# Shaping a minibinder against GABARAPL1

Gamma-aminobutyric acid receptor-associated protein-like 1 (GABARAPL1) is a small, ubiquitin-like protein involved in autophagy. The site considered here is an exposed strand edge flanked by helices, where hydrophobic patches lie among lysines and arginines.

Target sequence: MKFQYKEDHPFEYRKKEGEKIRKKYPDRVPVIVEKAPKARVPDLDKRKYLVPSDLTVGQFYFLIRKRIHLRPEDALFFFVNNTIPPTSATMGQLYEDNHEEDYFLYVAYSDESVYGK

The starting binder, 71 residues long: EKEEYEYISKKLGISEEELREIAKAYSKGKAPSVKDFREYLKGKGYSPEQIAAIIEFVLQEFIVLSEDDDQ

This is the structural model for those sequences.
């Protein structure tokens, strides 16, 4: 999946930052959230988040919906490694299973249930 | 912002000053887990519905991480 954060920051700088964040905040996880390509939803004003490990994916989903000002009837889907994550998982579990080598978890959002469509 | 505190204050029946104290306590506790924050609020005597709303409100402000802080 494509993320502008990776284009804006070289791998070594991202890894140093991710390591520092994980050491400083061991019960939180750093997450990059960006709009998927071709998605017809508003952009987020901020893309870098530090969330409690025991926050559920469903709770995080709700927070993001509110930040992009979606109505209850508007569709929104998260993608991690081209897969829609289960809402009952914690962000900590999602991070452990899917973080990249820079120690960030990358999440895309879209109004479509297929990434990049 | 100040308007968001006023709205939540009226909705939950909690003073704006109390909401600001809760947000400050959250940040000073090195941003505790959701479980620990819920227990803190339960100890303050809030209802389960109030607790859920307070947590969501406070997290909106404190989950954002600045891209400039790594200097």

All structures and effects on binding here are computed, so they are plausible guesses rather than measurements. Each mutant is compared with the parent, meaning the best design so far.

## Helix 4, the tail and helix 2

The first mutant pairs Gln60Leu, in the binder's helix 4, with Asp70Leu, in its C-terminal tail. The predicted effect is positive. Leu60 gives up glutamine's side-chain hydrogen bonds and rests against target Leu63 and Lys66. Asp70 only grazes target Lys20, whereas Leu70 lies on target Glu17 and Ile21 and makes a backbone hydrogen bond to Lys20. Added nonpolar contact may outweigh the losses, which include binder Glu67's salt bridge to target Arg47, though neither change can be credited alone. Both are kept.

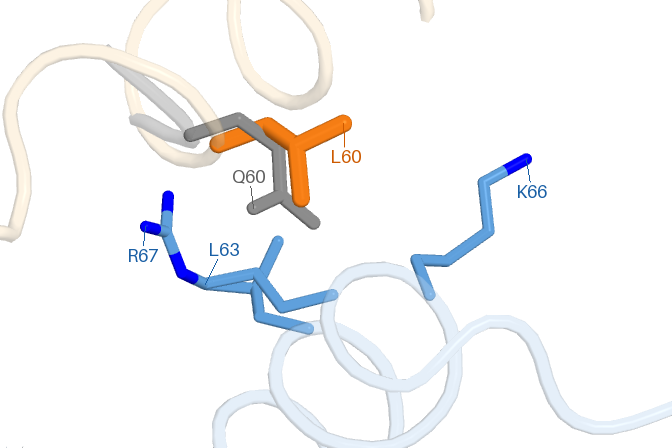
Gln60Leu beside target Leu63, Lys66 and Arg67, with the old side chain gray, the new one orange and target residues blue. Each close-up shows one of several predicted models, with close polar atoms joined by dashes; some don't hold up in repeat predictions, and the text doesn't count them.

Ser27Asp in helix 2, together with Leu60Phe, is predicted to be neutral. Serine and aspartate both merely brush target Arg28. The phenylalanine keeps contact with target Lys66 and trades target Leu63 for Arg67, perhaps an even exchange. The parent stays as it is.

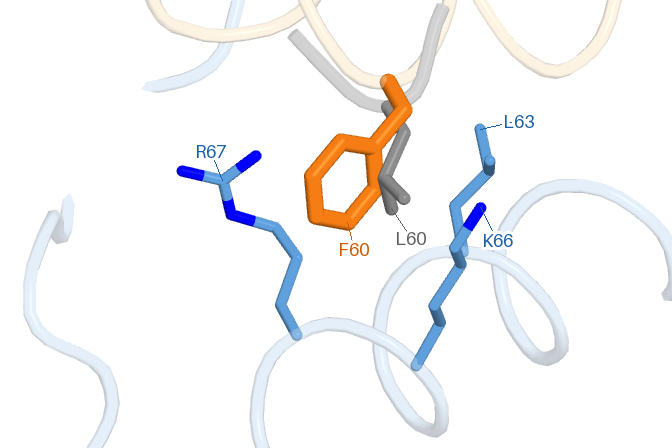
Leu60Phe with target Leu63, Lys66 and Arg67.

Leu65Tyr, early in the tail, is predicted to be deleterious. Like leucine, tyrosine touches target Ile21, Lys48, Tyr49 and Leu50. However, binder Asp68 and Asp69 lose hydrogen bonds to target Lys24 and Tyr25, and binder Glu67 approaches the like-charged target Glu17. The larger ring may fit at the expense of the tail beyond it.

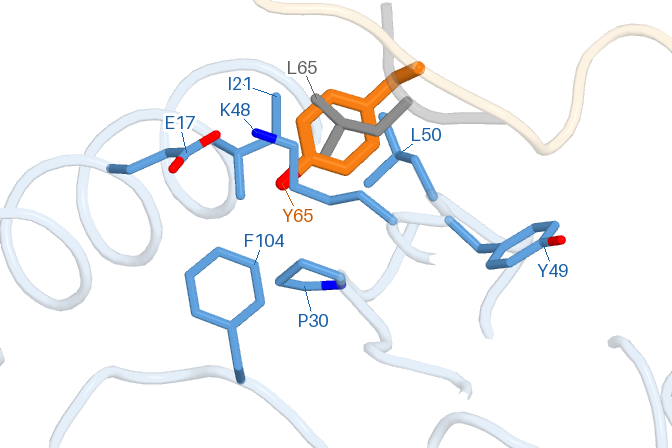
Leu65Tyr among target Glu17, Ile21, Lys48 and Leu50.

For Tyr26Phe with Asp69Asn, the predicted effect is negative. In helix 2, Phe26 retains tyrosine's contacts with target Arg28 and Pro52. In the tail, Asn69 loses aspartate's hold on target Lys24, Tyr25 and Leu50, and both of its neighbours lose backbone hydrogen bonds. A negative charge may suit this lysine-rich surface, although the pair does not isolate that effect.

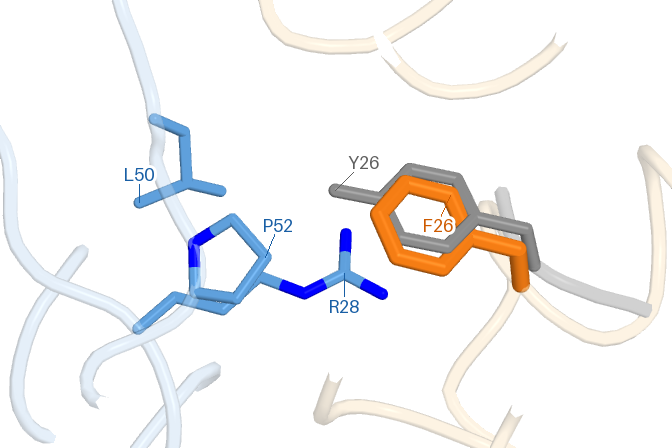
Tyr26Phe next to target Arg28, Leu50 and Pro52.

## Along the target's strand edge

Ile63Met, at the end of helix 4, is predicted to be beneficial. Both residues pair their backbone with target Leu50 and touch target Tyr49 and Phe60. Methionine gives up target Val51 but reaches Leu63 and Arg67 on the target's adjacent helix. Its longer, unbranched chain probably follows the shape of this hydrophobic pocket more closely. Met63 joins the parent.

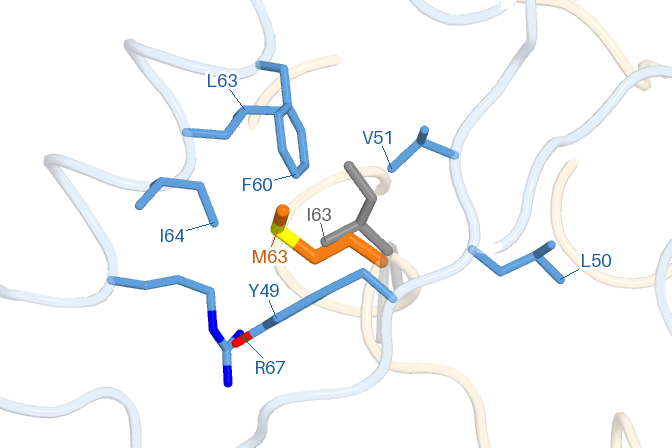
Ile63Met among target Tyr49, Val51, Phe60, Leu63 and Arg67.

Combining Gly13Asn, Ser33Thr and Leu65Tyr, all in loops, has a negative predicted effect. Position 13 makes no lasting target contact either way, while Thr33 settles against target Asp27 and Asp54. With Tyr65 present, the tail again loses hydrogen bonds to target Lys24 and Tyr25, and binder Glu67 again nears target Glu17, while gaining a bond to target Tyr13. The repeated pattern makes tyrosine the likeliest cause.

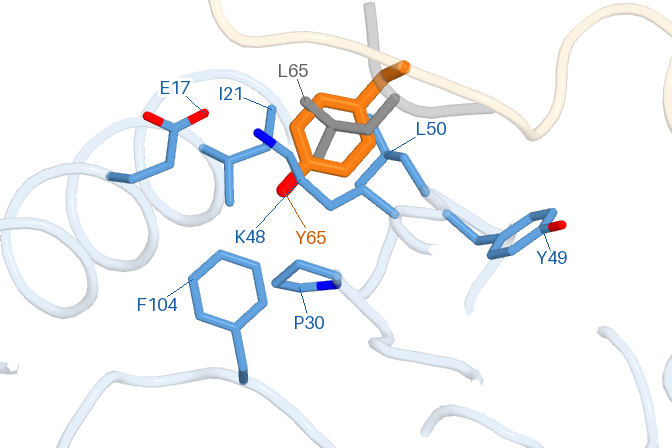
Leu65Tyr with target Glu17, Ile21, Tyr49 and Leu50.

The next mutant carries Ser33Thr, Phe62Lys and Val64Pro, and is predicted to be beneficial. Thr33 meets target Asp27 and Asp54, where serine hardly engages. Lys62 replaces a helix 4 ring that only skims target Leu50, and makes no steady contact itself. Pro64 keeps valine's contacts with target Lys46 and Tyr49. Proline may stiffen the backbone between the two strand-pairing residues, and lysine may suit an exposed position, but their contributions cannot be separated from threonine's. All three carry forward.

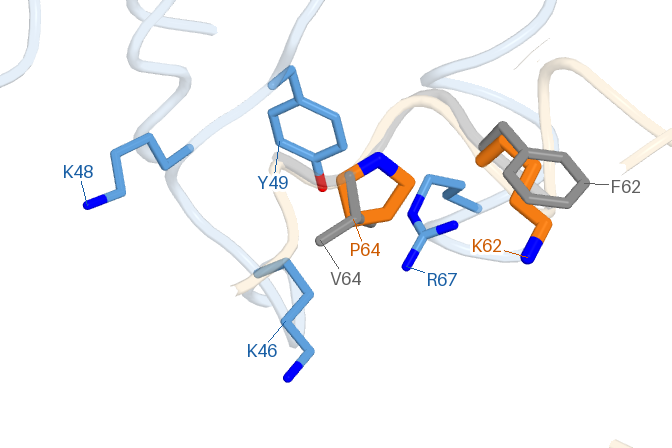
Val64Pro and Phe62Lys with target Lys46, Lys48, Tyr49 and Arg67.

## The central loop and the start of the tail

Pro32Val with Thr33His, in the loop before helix 3, is predicted to be strongly deleterious. Pro32 sits against target Asp27 and makes a backbone hydrogen bond to target Arg28; valine retains only glancing contact. His33 keeps threonine's partners and adds a hydrogen bond to target Ser53. That gain may be too little to offset losing a loop shape set by proline.

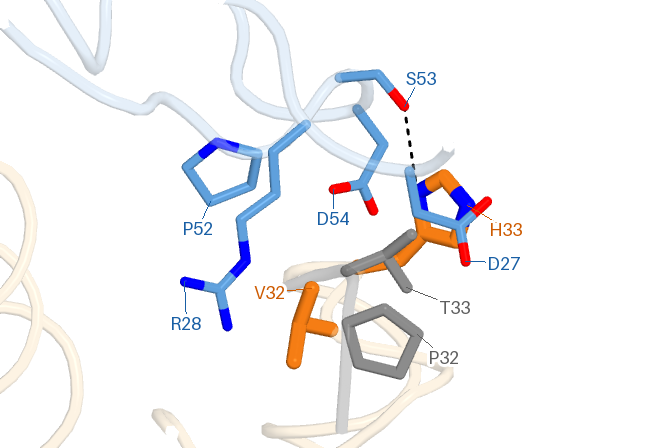
Pro32Val and Thr33His near target Asp27, Arg28, Ser53 and Asp54.

Pro64Leu and Leu65Trp together have a large negative predicted effect. Leu64 keeps target Lys46 and Tyr49 and adds Arg67. Trp65 reaches target Glu17, Ile21, Pro30 and Phe104, but leaves Tyr49 and Leu50 and loses the backbone pairing with target Lys48. Accommodating the bulky indole may pull the chain off the strand edge, and removing proline may loosen it further.

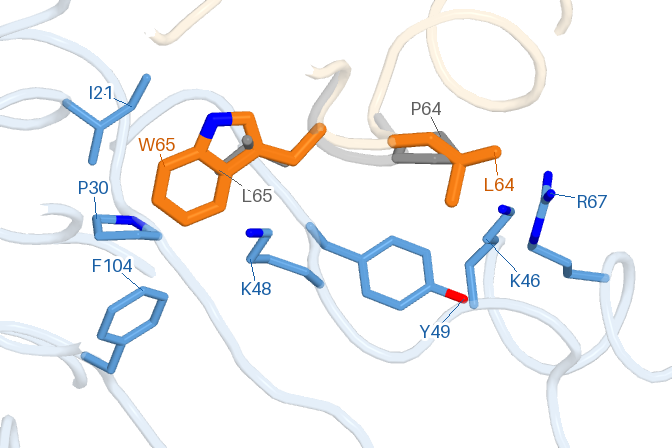
Pro64Leu and Leu65Trp with target Ile21, Pro30, Lys48, Tyr49 and Phe104.

Leu65Tyr alone, on the current parent, is predicted to be neutral. The pairing with target Lys48 survives, and tyrosine now donates a hydrogen bond to target Glu17. Binder Glu67 still approaches that glutamate, but the tail keeps its hydrogen bonds and adds one from Leu70 to target Lys24. The cost of tyrosine thus seems to depend on the surrounding binder sequence. The parent retains leucine.

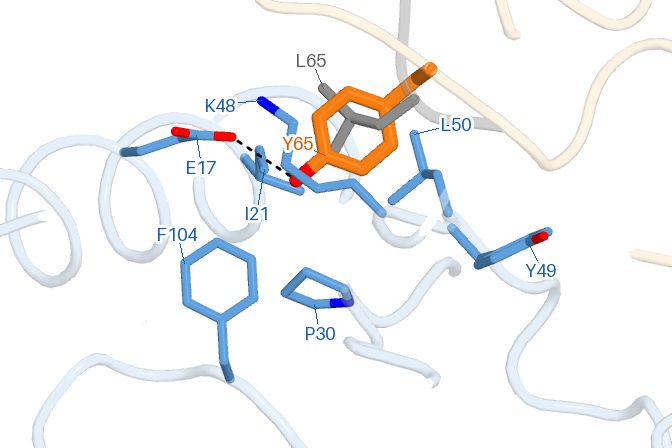
Leu65Tyr beside target Glu17, Ile21, Lys48 and Tyr49.

## The binder's helices

Glu6Arg in helix 1 plus Leu59Ile in helix 4 is predicted to be beneficial. Neither residue at position 6 holds on to the target. Ile59 stays on target Leu63 but loses Pro52, while binder Met63 picks up target Arg67, a contact missing since the earlier triple change was adopted. These small shifts do not clearly explain the gain. Both changes enter the parent.

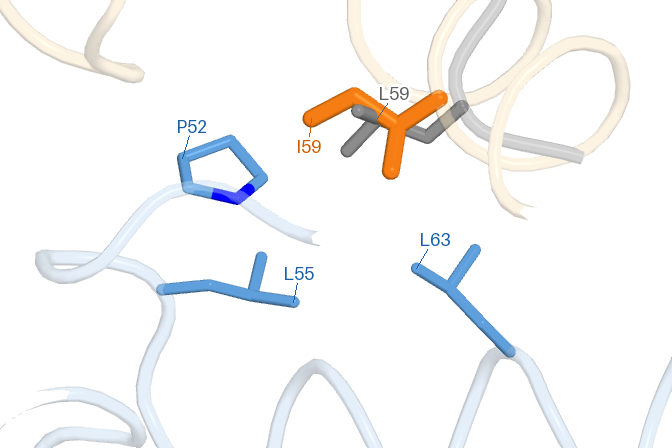
Leu59Ile with target Pro52, Leu55 and Leu63.

Ser27Ala is predicted to be neutral. Serine's backbone hydrogen bond to target Tyr25 gives way to faint contact with target Tyr25 and Arg28. As with aspartate earlier, the side chain here seems to matter little, and Ser27 stays.

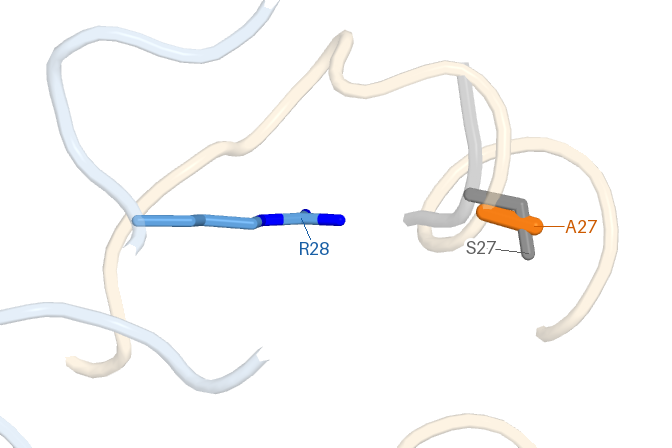
Ser27Ala near target Arg28.

With Met63Tyr, the predicted effect is strongly negative. Methionine nestles among target Tyr49, Val51, Phe60, Leu63 and Arg67, but the mutant cannot be placed reliably on the target, so its contacts are unknown. A rigid ring with a polar tip is plausibly a poor fit for a pocket that accepts isoleucine and methionine.

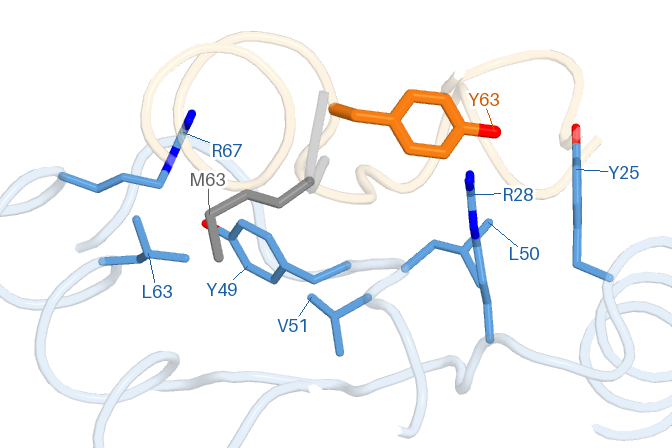
Met63Tyr laid onto the parent's pose, with target Tyr49, Val51, Leu63 and Arg67.

Pairing Met63Tyr with Gln71Asp, at the tip of the tail, is predicted to be strongly deleterious. The binder shifts, leaving Tyr63 without a stable contact, and Asp71 lacks glutamine's backbone hydrogen bond to target Lys24. Binder Glu56, Leu60 and Pro64 lose contacts too. Given its effect alone, Met63Tyr is probably enough to account for this.

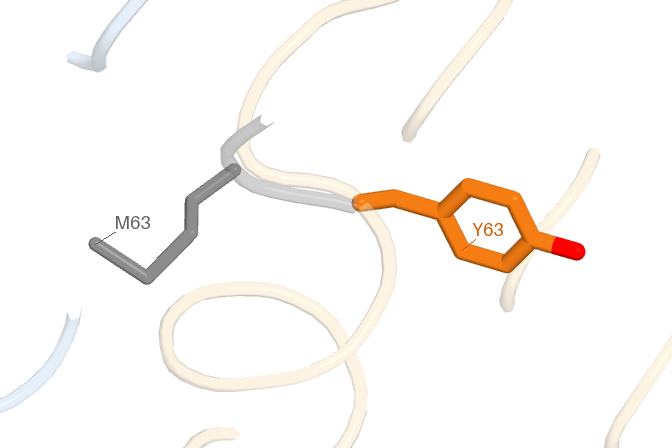
Met63Tyr with the parent laid onto the new pose and no target residue near enough to draw.

## Loops and helices around the strand edge

Thr33Asp, Val34Arg and Pro64Tyr together are predicted to be highly deleterious. In the parent, Thr33 lies by target Asp27 and Asp54, Val34 of helix 3 covers target Pro52 and Leu55, and Pro64 meets target Lys46, Tyr49 and Arg67. The mutant has no trustworthy modelled arrangement. Placing an acid beside two acids, or arginine on a nonpolar patch, could be costly, as could losing proline.

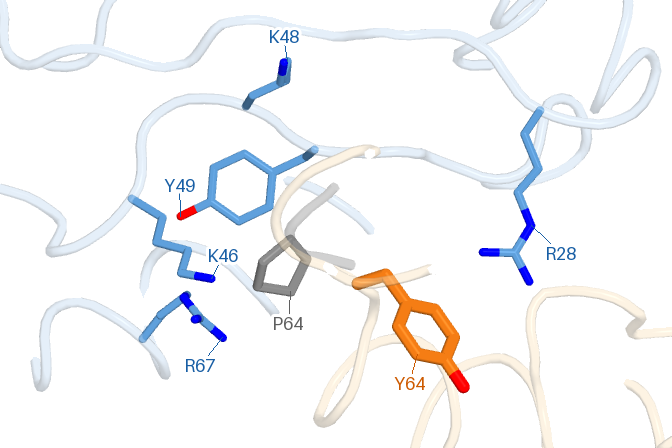
Pro64Tyr with target Lys46, Tyr49 and Arg67.

The predicted effect of Tyr26Gln with Leu70Pro is large and negative. Gln26 keeps the backbone hydrogen bond to target Arg28 but loses the ring's packing against Arg28 and Pro52, and the central loop's bonds to Arg28 disappear. Pro70 lets go of target Glu17, Lys20 and Ile21. Binder Glu67 regains its salt bridge with target Arg47, apparently poor compensation for two lost patches of packing.

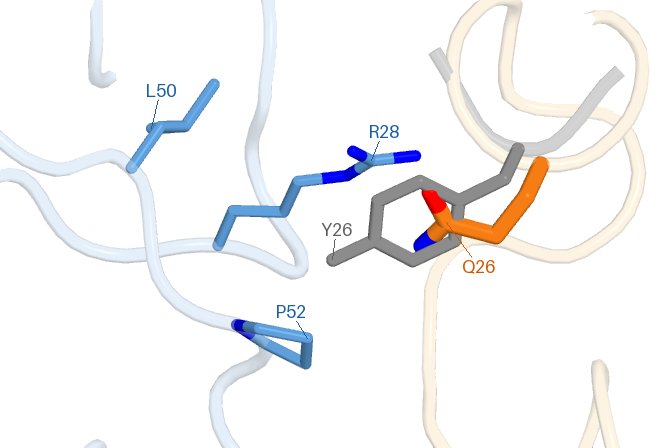
Tyr26Gln beside target Arg28, Leu50 and Pro52.

Ile59Trp with Pro64Val is predicted to be strongly deleterious. Tryptophan adds target Pro52 and Leu55 to isoleucine's contact with Leu63, yet binder positions 60, 63 and 64 all stop packing against target Arg67. The big ring may prop helix 4 away from that arginine, or valine may hold the chain less firmly than proline.

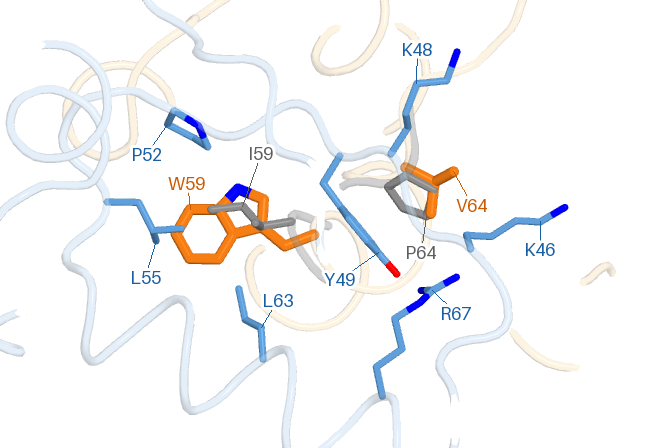
Ile59Trp and Pro64Val with target Tyr49, Pro52, Leu55, Leu63 and Arg67.

A mutant with Thr33Arg, Leu60Tyr and Pro64Gln has a strongly negative predicted effect. Arg33 gains a salt bridge to target Asp27, and Tyr60 hydrogen-bonds to target Arg67 but leaves Lys66. Gln64 loses proline's contact with Arg67, and binder Tyr26, Ile59 and Met63 each lose a nonpolar partner, though Ile59 finds another. The new polar contacts seem not to repay the disturbed packing.

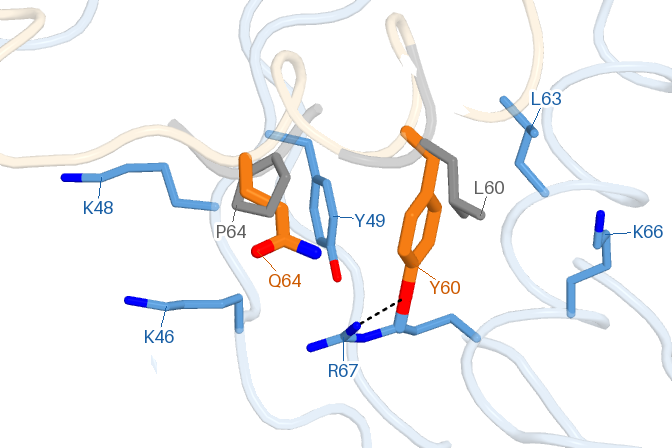
Leu60Tyr and Pro64Gln near target Lys46, Tyr49, Leu63, Lys66 and Arg67.

Glu56Lys and Lys62Ile, both in helix 4, are together predicted to be highly deleterious. Glu56 leans on target Phe62 and forms a salt bridge with target Lys66, whereas Lys56 scarcely reaches the surface. Binder position 62 has little or no contact either way. Reversing a charge beside a target lysine is the likelier cause, though it is not tested alone.

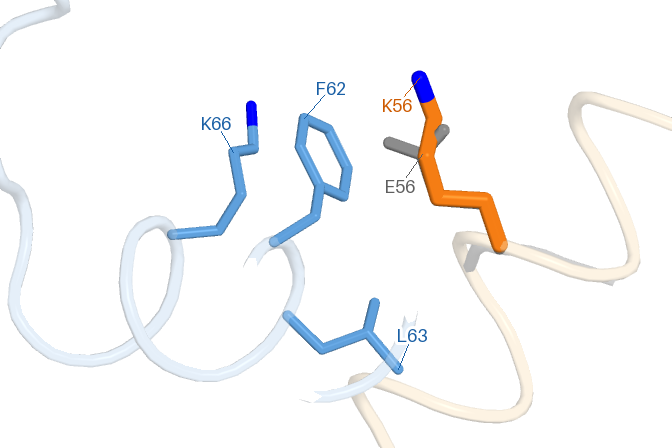
Glu56Lys with target Phe62, Leu63 and Lys66.

## What GABARAPL1 wants from a binder

The best design overall carries Glu6Arg, Ser33Thr, Leu59Ile, Gln60Leu, Phe62Lys, Ile63Met, Val64Pro and Asp70Leu. Relative to the start, their combined predicted effect is strongly positive, and the interface is modelled with confidence.

Final sequence: EKEEYRYISKKLGISEEELREIAKAYSKGKAPTVKDFREYLKGKGYSPEQIAAIIEFVILEKMPLSEDDLQ

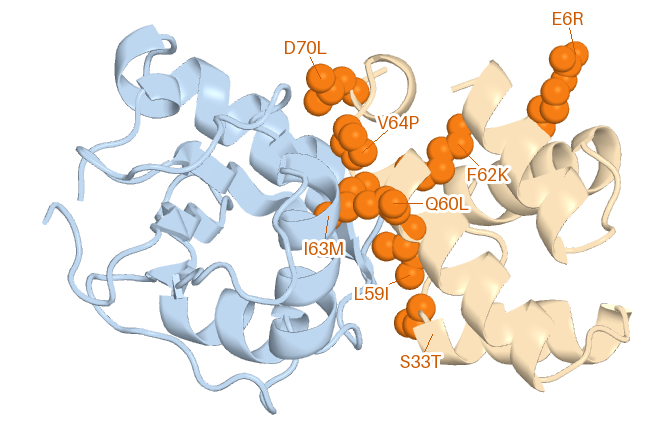
The final complex, with the target pale blue, the binder pale orange and side chains that differ from the start as orange spheres.

The predictions favor a binder whose positions 63 and 65 pair their backbones with target Leu50 and Lys48 while setting aliphatic side chains beside the strand. Methionine is preferred at 63, the only gain traced to a single change. Leucine is the dependable choice at 65, with tyrosine matching it in just one background. Proline appears to suit position 64, although it is only ever changed alongside other residues.

Around this core, the favored binder has medium-sized hydrophobic residues at 34, 59, 60 and 70, an aromatic ring at 26, and proline and threonine at 32 and 33. It also keeps two acids: Glu56 facing target Lys66, and Asp69 bonded to target Tyr25. Most of these preferences are inferred from combined changes.

The predictions argue against tyrosine at 63 and, less directly, against tryptophan at 59 or 65 and a positive charge at 34 or 56. They also disfavor adding a hydrogen bond or salt bridge when it comes at the cost of the surrounding nonpolar packing and backbone contacts.